A tryptophan in a surface loop is the landmark of this site on a PLAT domain-containing protein from Pseudomonadota. The site also offers a hydrophobic valine and leucine, with histidine and arginine side chains nearby. The binder is a nanobody (VHH).

Target sequence: MHKQNKTNVFATSLLALMVLNTADADEVQILAADVENSGGNRWSVNVTLQHDDTGWDHYADNWRVVDGEGSTLGERVLLHPHVDEQPFTRGLGGVVVPEGMTMVYIEAHDSVHGWTPKRLDVDLSKATGGRLRVEAE

Starting nanobody: QVQLVESGGGVVQPGRSLRLSCAASGFTVGSAGMGWYRQAPGKQRELVAYIYEGSGMTRYADSVKGRFTISRDNSKNTMYLQMNSLKPEDTAVYYCARETVGDGPSSYWGQGTQVTVSS

Predicted complex (target, then binder):
């Protein structure tokens, strides 16, 4: 009786942990953004993602740079799945950030779940020498 | 310089066929993975078909499997999309693209060719 009850509690906890880990593994994780000013209000953006891509049926297929109102400043279509190349980094050049704007956001997309609700905040005012790296917490 | 130019789009009735071409310059077709993507108004650009470098293994979006065929002709340095049994939902601007790798900031894209399927 006590062993089975403790085993059931451990099994329930393990199942809950496995479900949380599975849900986290299915969401596109935005690990980092490297930004570099390429002249004036233009920026080069390199984004590092982690996602358990399984193939063409389920993969990270896009990321974008948005402003605080959700308007797209640049979009990077990911052309194919990265089943074995994880994490991976892809870039987008010539992203125009309006004068006076310092906060931009990285959002990621997968072919099944759409845009992830978690975004990476990029405060361009923290750039030094026109460069900034932001990592997820 | 890498350049991609699409052609072959047009207005056709449902059930008809079109063949799109993607003329490449600045690299050899077959030395890089390439694909066709489409964008309908108000929608995100989506995969249609992909062909891998070297082997030429192909992949298709579920919505076009069995109707569309991606291919390439290395002697003409051109990639193709044969589109059969066209449906109104295939209406979009079609783009060809090639992936950049390493520190390159973006993919290479053509300017697009319009396909309209309507009665």
């Amino acid at each position: 009786m006590h062993k089975q009850n403790k085993t059931n509690v451990f099994a329930t906890s393990l199942l809950a942990l496995m479900v949380l880990n599975t849900a986290d593994a299915d969401e596109v994780q935005i690990l980092a953004a490297d930004v570099e000013n390429s002249g004036g209000n233009r920026w080069s953006v390199n984004v590092t993602l982690q996602h358990d891509d399984t193939g063409w049926d389920h993969y990270a297929d896009n990321w974008r740079v948005v402003d605080g109102e959700g308007s797209t400043l640049g979009e990077r279509v990911l052309l194919h799945p990265h089943v074995d190349e994880q994490p991976f980094t892809r870039g987008l050049g010539g992203v125009v950030v309006p004068e006076g704007m310092t906060m931009v956001y990285i959002e990621a997309h997968d072919s099944v779940h759409g845009w992830t609700p978690k975004r990476l905040d990029v405060d361009l005012s923290k750039a030094t020498g026109g460069r900034l790296r932001v990592e997820a917490e | 310089q890498v350049q991609l130019v699409e052609s072959g789009g047009g207005v056709v009735q449902p059930g008809r066929s079109l063949r799109l071409s993607c003329a490449a310059s600045g690299f050899t077709v077959g030395s890089a993975g390439m694909g066709w993507y489409r964008q309908a108004p108000g929608k995100q650009r989506e995969l249609v078909a992909y062909i891998y470098e070297g082997s030429g293994m192909t992949r298709y979006a579920d919505s076009v499997k069995g109707r569309f065929t991606i291919s390439r002709d290395n002697s003409k340095n051109t990639m193709y999309l044969q589109m059969n049994s066209l449906k109104p939902e295939d209406t979009a601007v079609y783009y060809c693209a090639r992936e950049t790798v390493g520190d390159g900031p973006s993919s290479y894209w053509g300017q697009g060719t319009q396909v309209t399927v309507s009665s």

Every structure and every effect on binding described here is computed, not measured. Residues are numbered sequentially along each chain, without an antibody numbering scheme.

At the start, the nanobody's L47, Y50, Y52 and R59 surround that tryptophan, W56. Its framework residues Y37 and W109 cover target V77 and L79, while E99 in CDR3 pairs with target R76 and R90. Each mutant is compared with the template, meaning the best design so far, and only improvements are carried forward.

## Mutant 1: R98P

R98P, in CDR3, is predicted to be deleterious. The arginine only grazes target L79, yet with proline the nanobody cannot be placed reliably. Proline restricts the backbone and removes an amide hydrogen, so it may distort the base of the loop.

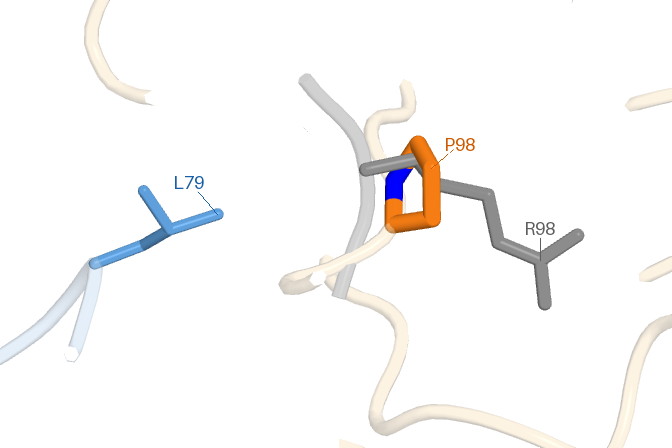
R98P beside target L79, with the old side chain in gray, the new one in orange and the target in blue. Each close-up shows one of several predicted models, with close polar atoms joined by dashes; the discussion ignores those that don't recur across predictions.

## Mutant 2: E99K

E99K comes out behind in the prediction. The glutamate forms salt bridges with target R76 and R90 and rests against L79, whereas the lysine mutant has no dependable binding mode. A positive charge is probably unwelcome beside these arginines.

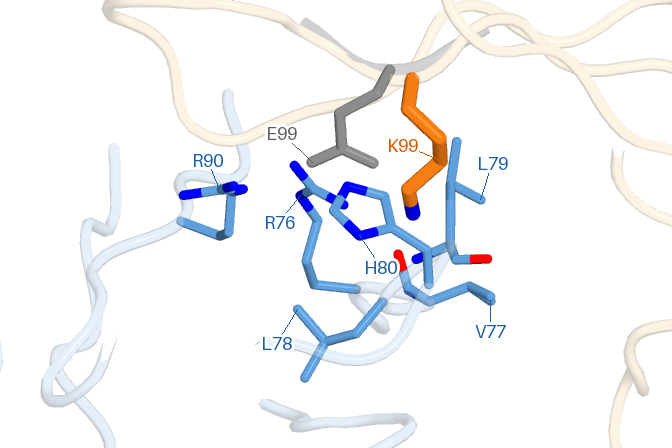
E99K laid onto the template's pose, near target R76, L79, H80 and R90.

## Mutant 3: P105L

With P105L in CDR3, predicted binding is improved, and this mutant becomes the template. Proline only brushes target R76 and G91, but leucine makes a backbone-to-backbone hydrogen bond with G91. The amide hydrogen that proline lacks may be what lets the loop pair with this target strand.

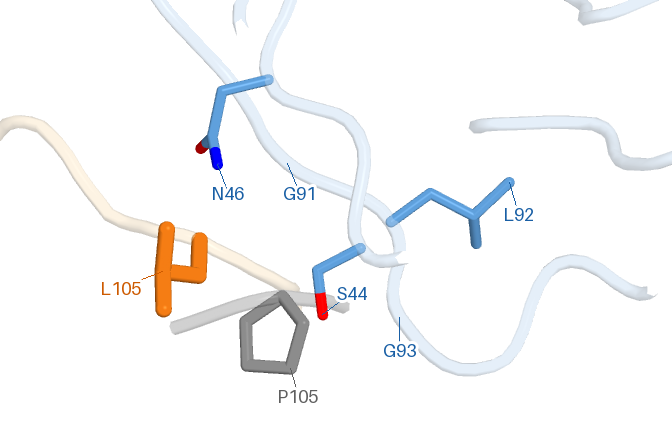
P105L with target N46, G91 and their neighbors.

## Mutant 4: S107A

S107A is predicted to be neutral, so serine stays. Either side chain at this CDR3 position lies against target L79, which suggests that the hydroxyl contributes little.

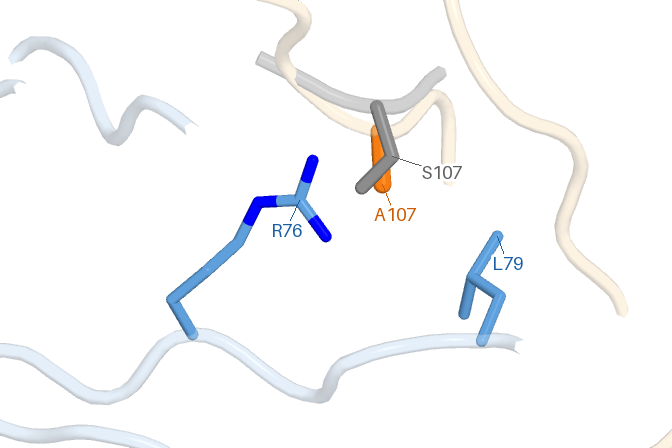
S107A with target R76 and L79.

## Mutant 5: Y50N

Y50N, in CDR2, falls far behind in the prediction. The tyrosine ring lies against target W56 and H80, and with asparagine no convincing complex emerges. A short polar side chain probably cannot replace the broad surface that tyrosine offers these rings.

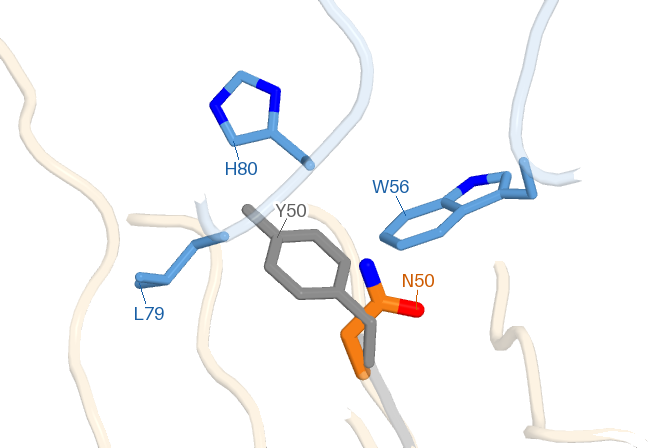
Y50N laid onto the template's pose, near target W56, L79 and H80.

## Mutant 6: T100S

T100S is predicted to be strongly beneficial and joins P105L in the template. Neither threonine nor serine keeps a steady contact with the target here, so direct contacts do not explain the gain. Losing the methyl branch may let CDR3 settle differently, a reminder that a residue can matter without touching the target.

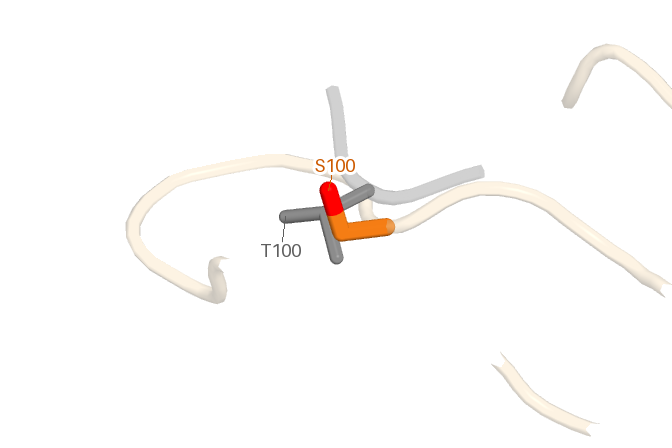
T100S, with no target residue close enough to be drawn.

## Mutant 7: Y50N

On the updated template, Y50N greatly reduces predicted binding once more. The tyrosine now touches target L79 as well as W56 and H80, and its replacement again leaves the pose uncertain. The gain in CDR3 apparently cannot compensate for losing this ring.

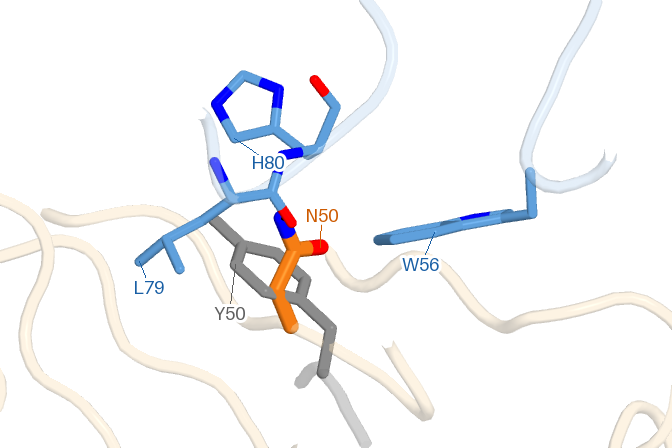
Y50N with target W56, L79 and H80.

## Mutant 8: L105V

L105V is predicted to be strongly deleterious. In this template, leucine fits against target N46, T89 and R90, while its backbone hydrogen-bonds to R76 and G91. Valine only skims R76, R90 and G91, and the backbone bond with G91 passes to the nanobody's G104. Being shorter and branched next to the backbone, valine may shift how the loop lines up with the strand.

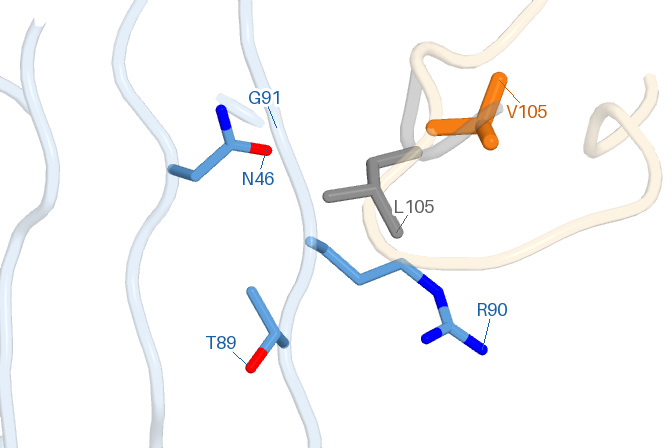
L105V with target N46, T89, R90 and G91.

## Mutant 9: S107W

Predicted binding drops sharply with S107W. Serine sits against target L79, while the tryptophan mutant finds no reliable placement. Since alanine is tolerated, the likely problem is a lack of room for the large indole ring.

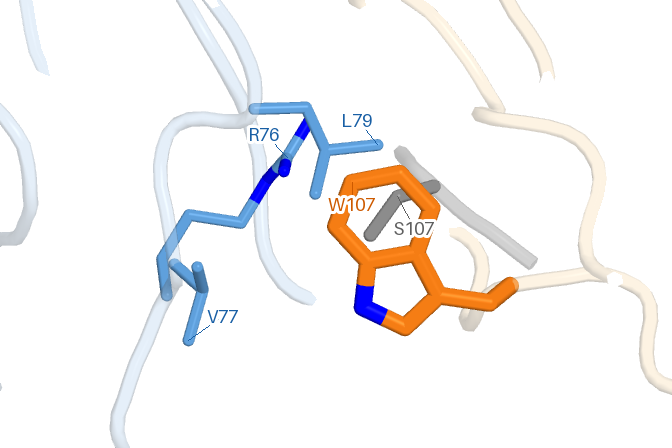
S107W with target R76, V77 and L79.

## Mutant 10: E99M

E99M comes out far behind in the prediction. Besides bridging to target R76 and R90, the glutamate now touches L79 and H80 and hydrogen-bonds to the latter. Methionine yields no trustworthy complex. It has comparable length but no carboxylate, so hydrophobic contact alone seems insufficient here.

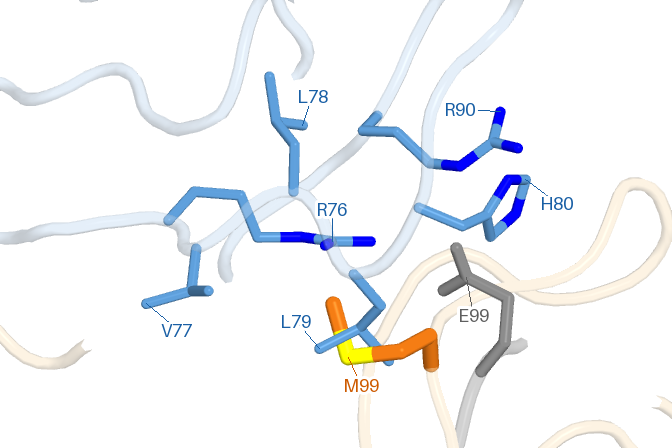
E99M laid onto the template's pose, near target R76, L79, H80 and R90.

## Mutant 11: Y50V

With Y50V, predicted binding is greatly reduced. Tyrosine's contacts with target W56, L79 and H80 give way to an uncertain pose. Valine is hydrophobic yet fares poorly, as asparagine does, which points to a need for the ring's reach and flat shape.

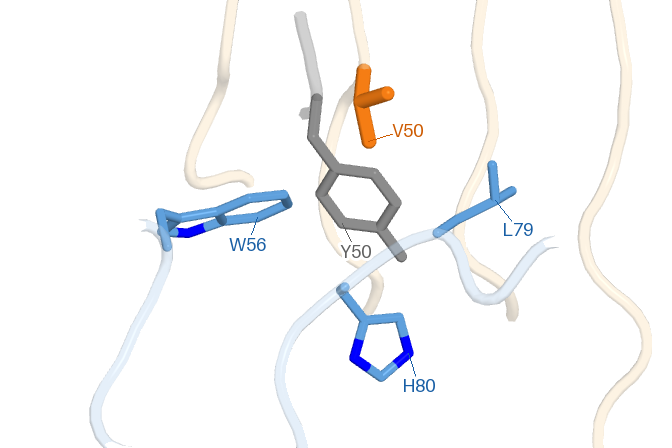
Y50V with target W56, L79 and H80.

## Mutant 12: Y52W

The CDR2 mutation Y52W is predicted to be highly deleterious. Tyrosine both leans on target W56 and hydrogen-bonds to it, whereas tryptophan keeps only the packing. The lost bond, the extra bulk or both may account for the cost.

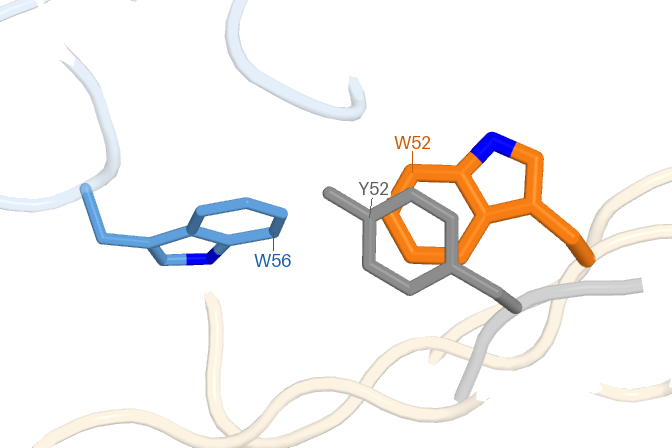
Y52W with target W56.

## Mutant 13: E99D

E99D comes out ahead in the prediction and enters the template. The shorter aspartate still touches target L79 and hydrogen-bonds to H80, but gives up the packing against H80 and the salt bridges with R76 and R90. Elsewhere in the nanobody, S100 gains a hydrogen bond to target R90, and A97 loses contact with L79.

Those salt bridges therefore appear dispensable. Taken with the lysine and methionine results, this suggests that what matters is an acidic group able to bond with H80 in positively charged surroundings.

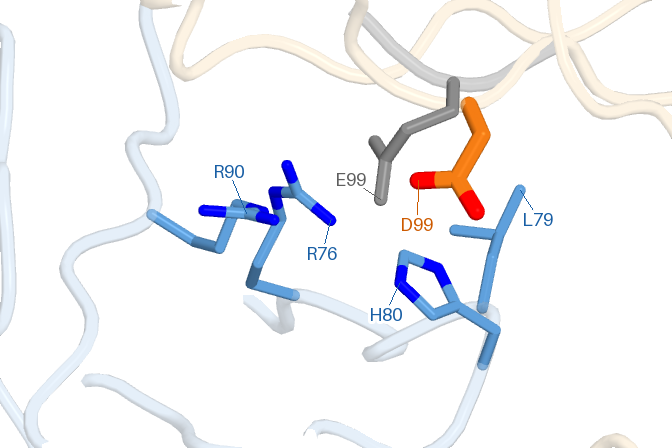
E99D with target R76, L79, H80 and R90.

## Mutant 14: M57G

M57G leaves predicted binding essentially unchanged and is not kept. Neither residue at this CDR2 position engages the target consistently, so the side chain probably has little role at the interface.

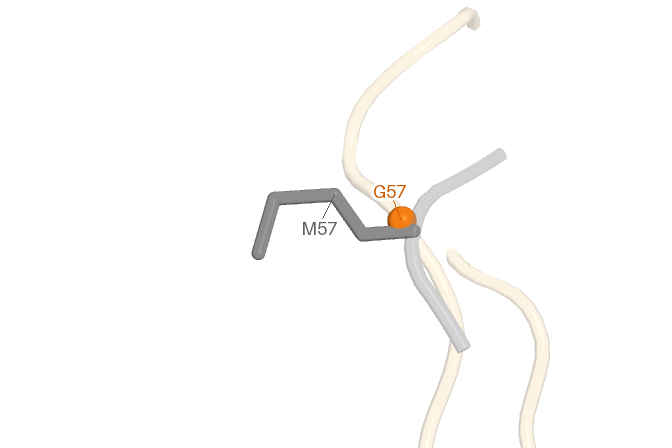
M57G, with no target residue near enough to be shown.

## Mutant 15: R98K

Predicted binding is reduced by R98K. Both residues make only glancing contact with target L79, and the nanobody's A97 regains its packing there, so the contacts do not explain the loss. As proline is also disfavored, arginine may help to shape CDR3 in a way that charge alone cannot.

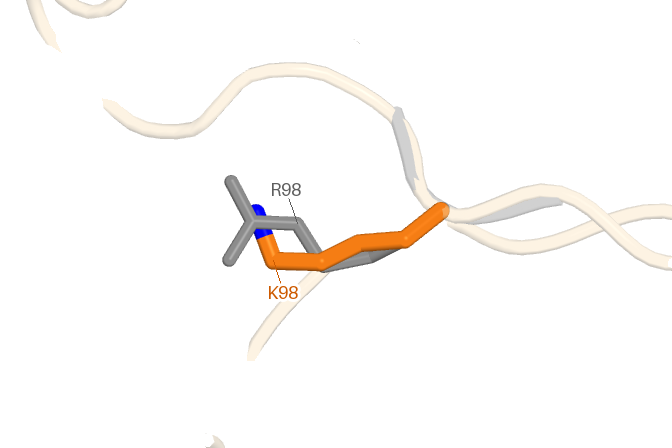
R98K, with no target residue within drawing range.

## Mutant 16: S107D

S107D lands far behind in the prediction. Serine now lightly touches target R76 and L79, while aspartate presses against both and forms a salt bridge with R76. The nanobody's D99 also gains packing against target H80. More contacts need not mean a better design: the cost may lie in partly burying a charge beside L79, or in repulsion from D99.

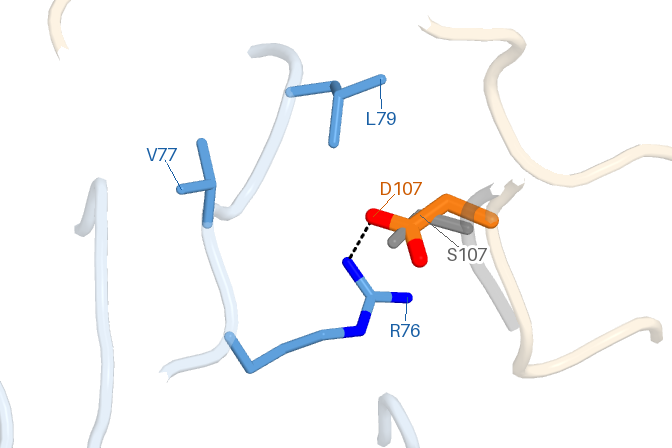
S107D with target R76, V77 and L79.

## Mutant 17: L105Y

L105Y comes out about level in the prediction, and leucine is retained. Tyrosine preserves the backbone hydrogen bonds to target R76 and G91 and the packing against T89 and R90, and adds contact with N46. A larger side chain seems acceptable as long as the backbone pairing survives.

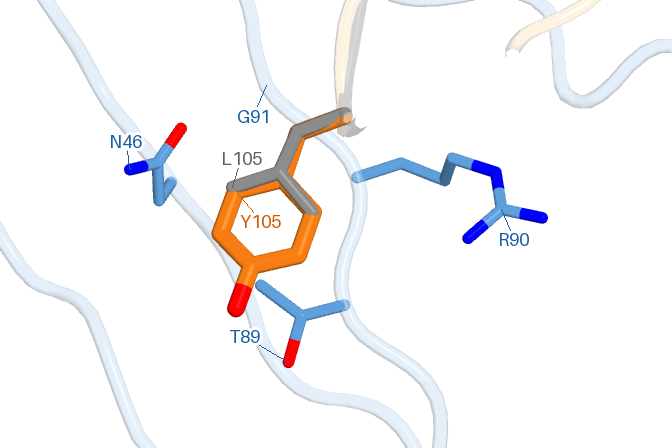
L105Y with target N46, T89, R90 and G91.

## What this target wants from a binder

The best design combines E99D, T100S and P105L, and its predicted binding is greatly improved over the start.

Final nanobody: QVQLVESGGGVVQPGRSLRLSCAASGFTVGSAGMGWYRQAPGKQRELVAYIYEGSGMTRYADSVKGRFTISRDNSKNTMYLQMNSLKPEDTAVYYCARDSVGDGLSSYWGQGTQVTVSS

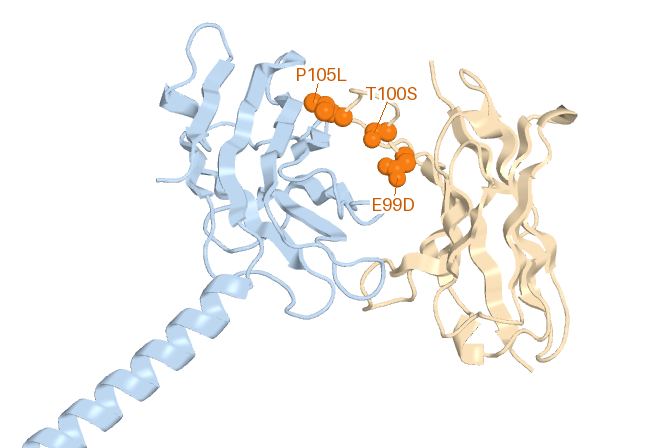
The final complex, with the target in pale blue, the nanobody in pale orange and the side chains changed by E99D, T100S and P105L as orange spheres.

The predictions favor tyrosines at nanobody positions 50 and 52, the first spanning target W56, L79 and H80 and the second hydrogen-bonding to W56. The nanobody's L47 and R59 also flank W56, with R59 forming a salt bridge to target D57. Framework Y37, R45 and W109 cover target V77, and Y37 bonds to the backbone of L79, although none of these supporting positions is tested by mutation.

In CDR3, the predictions favor arginine at 98, a short acid at 99 facing target H80, serine at 100 and a small, uncharged residue at 107. Position 105 does best with leucine or tyrosine, its backbone paired with target G91. They disfavor proline at 98 or 105, lysine at 98, valine at 105, loss of the acid at 99, smaller replacements for the ring at 50, tryptophan at 52, and bulk or negative charge at 107.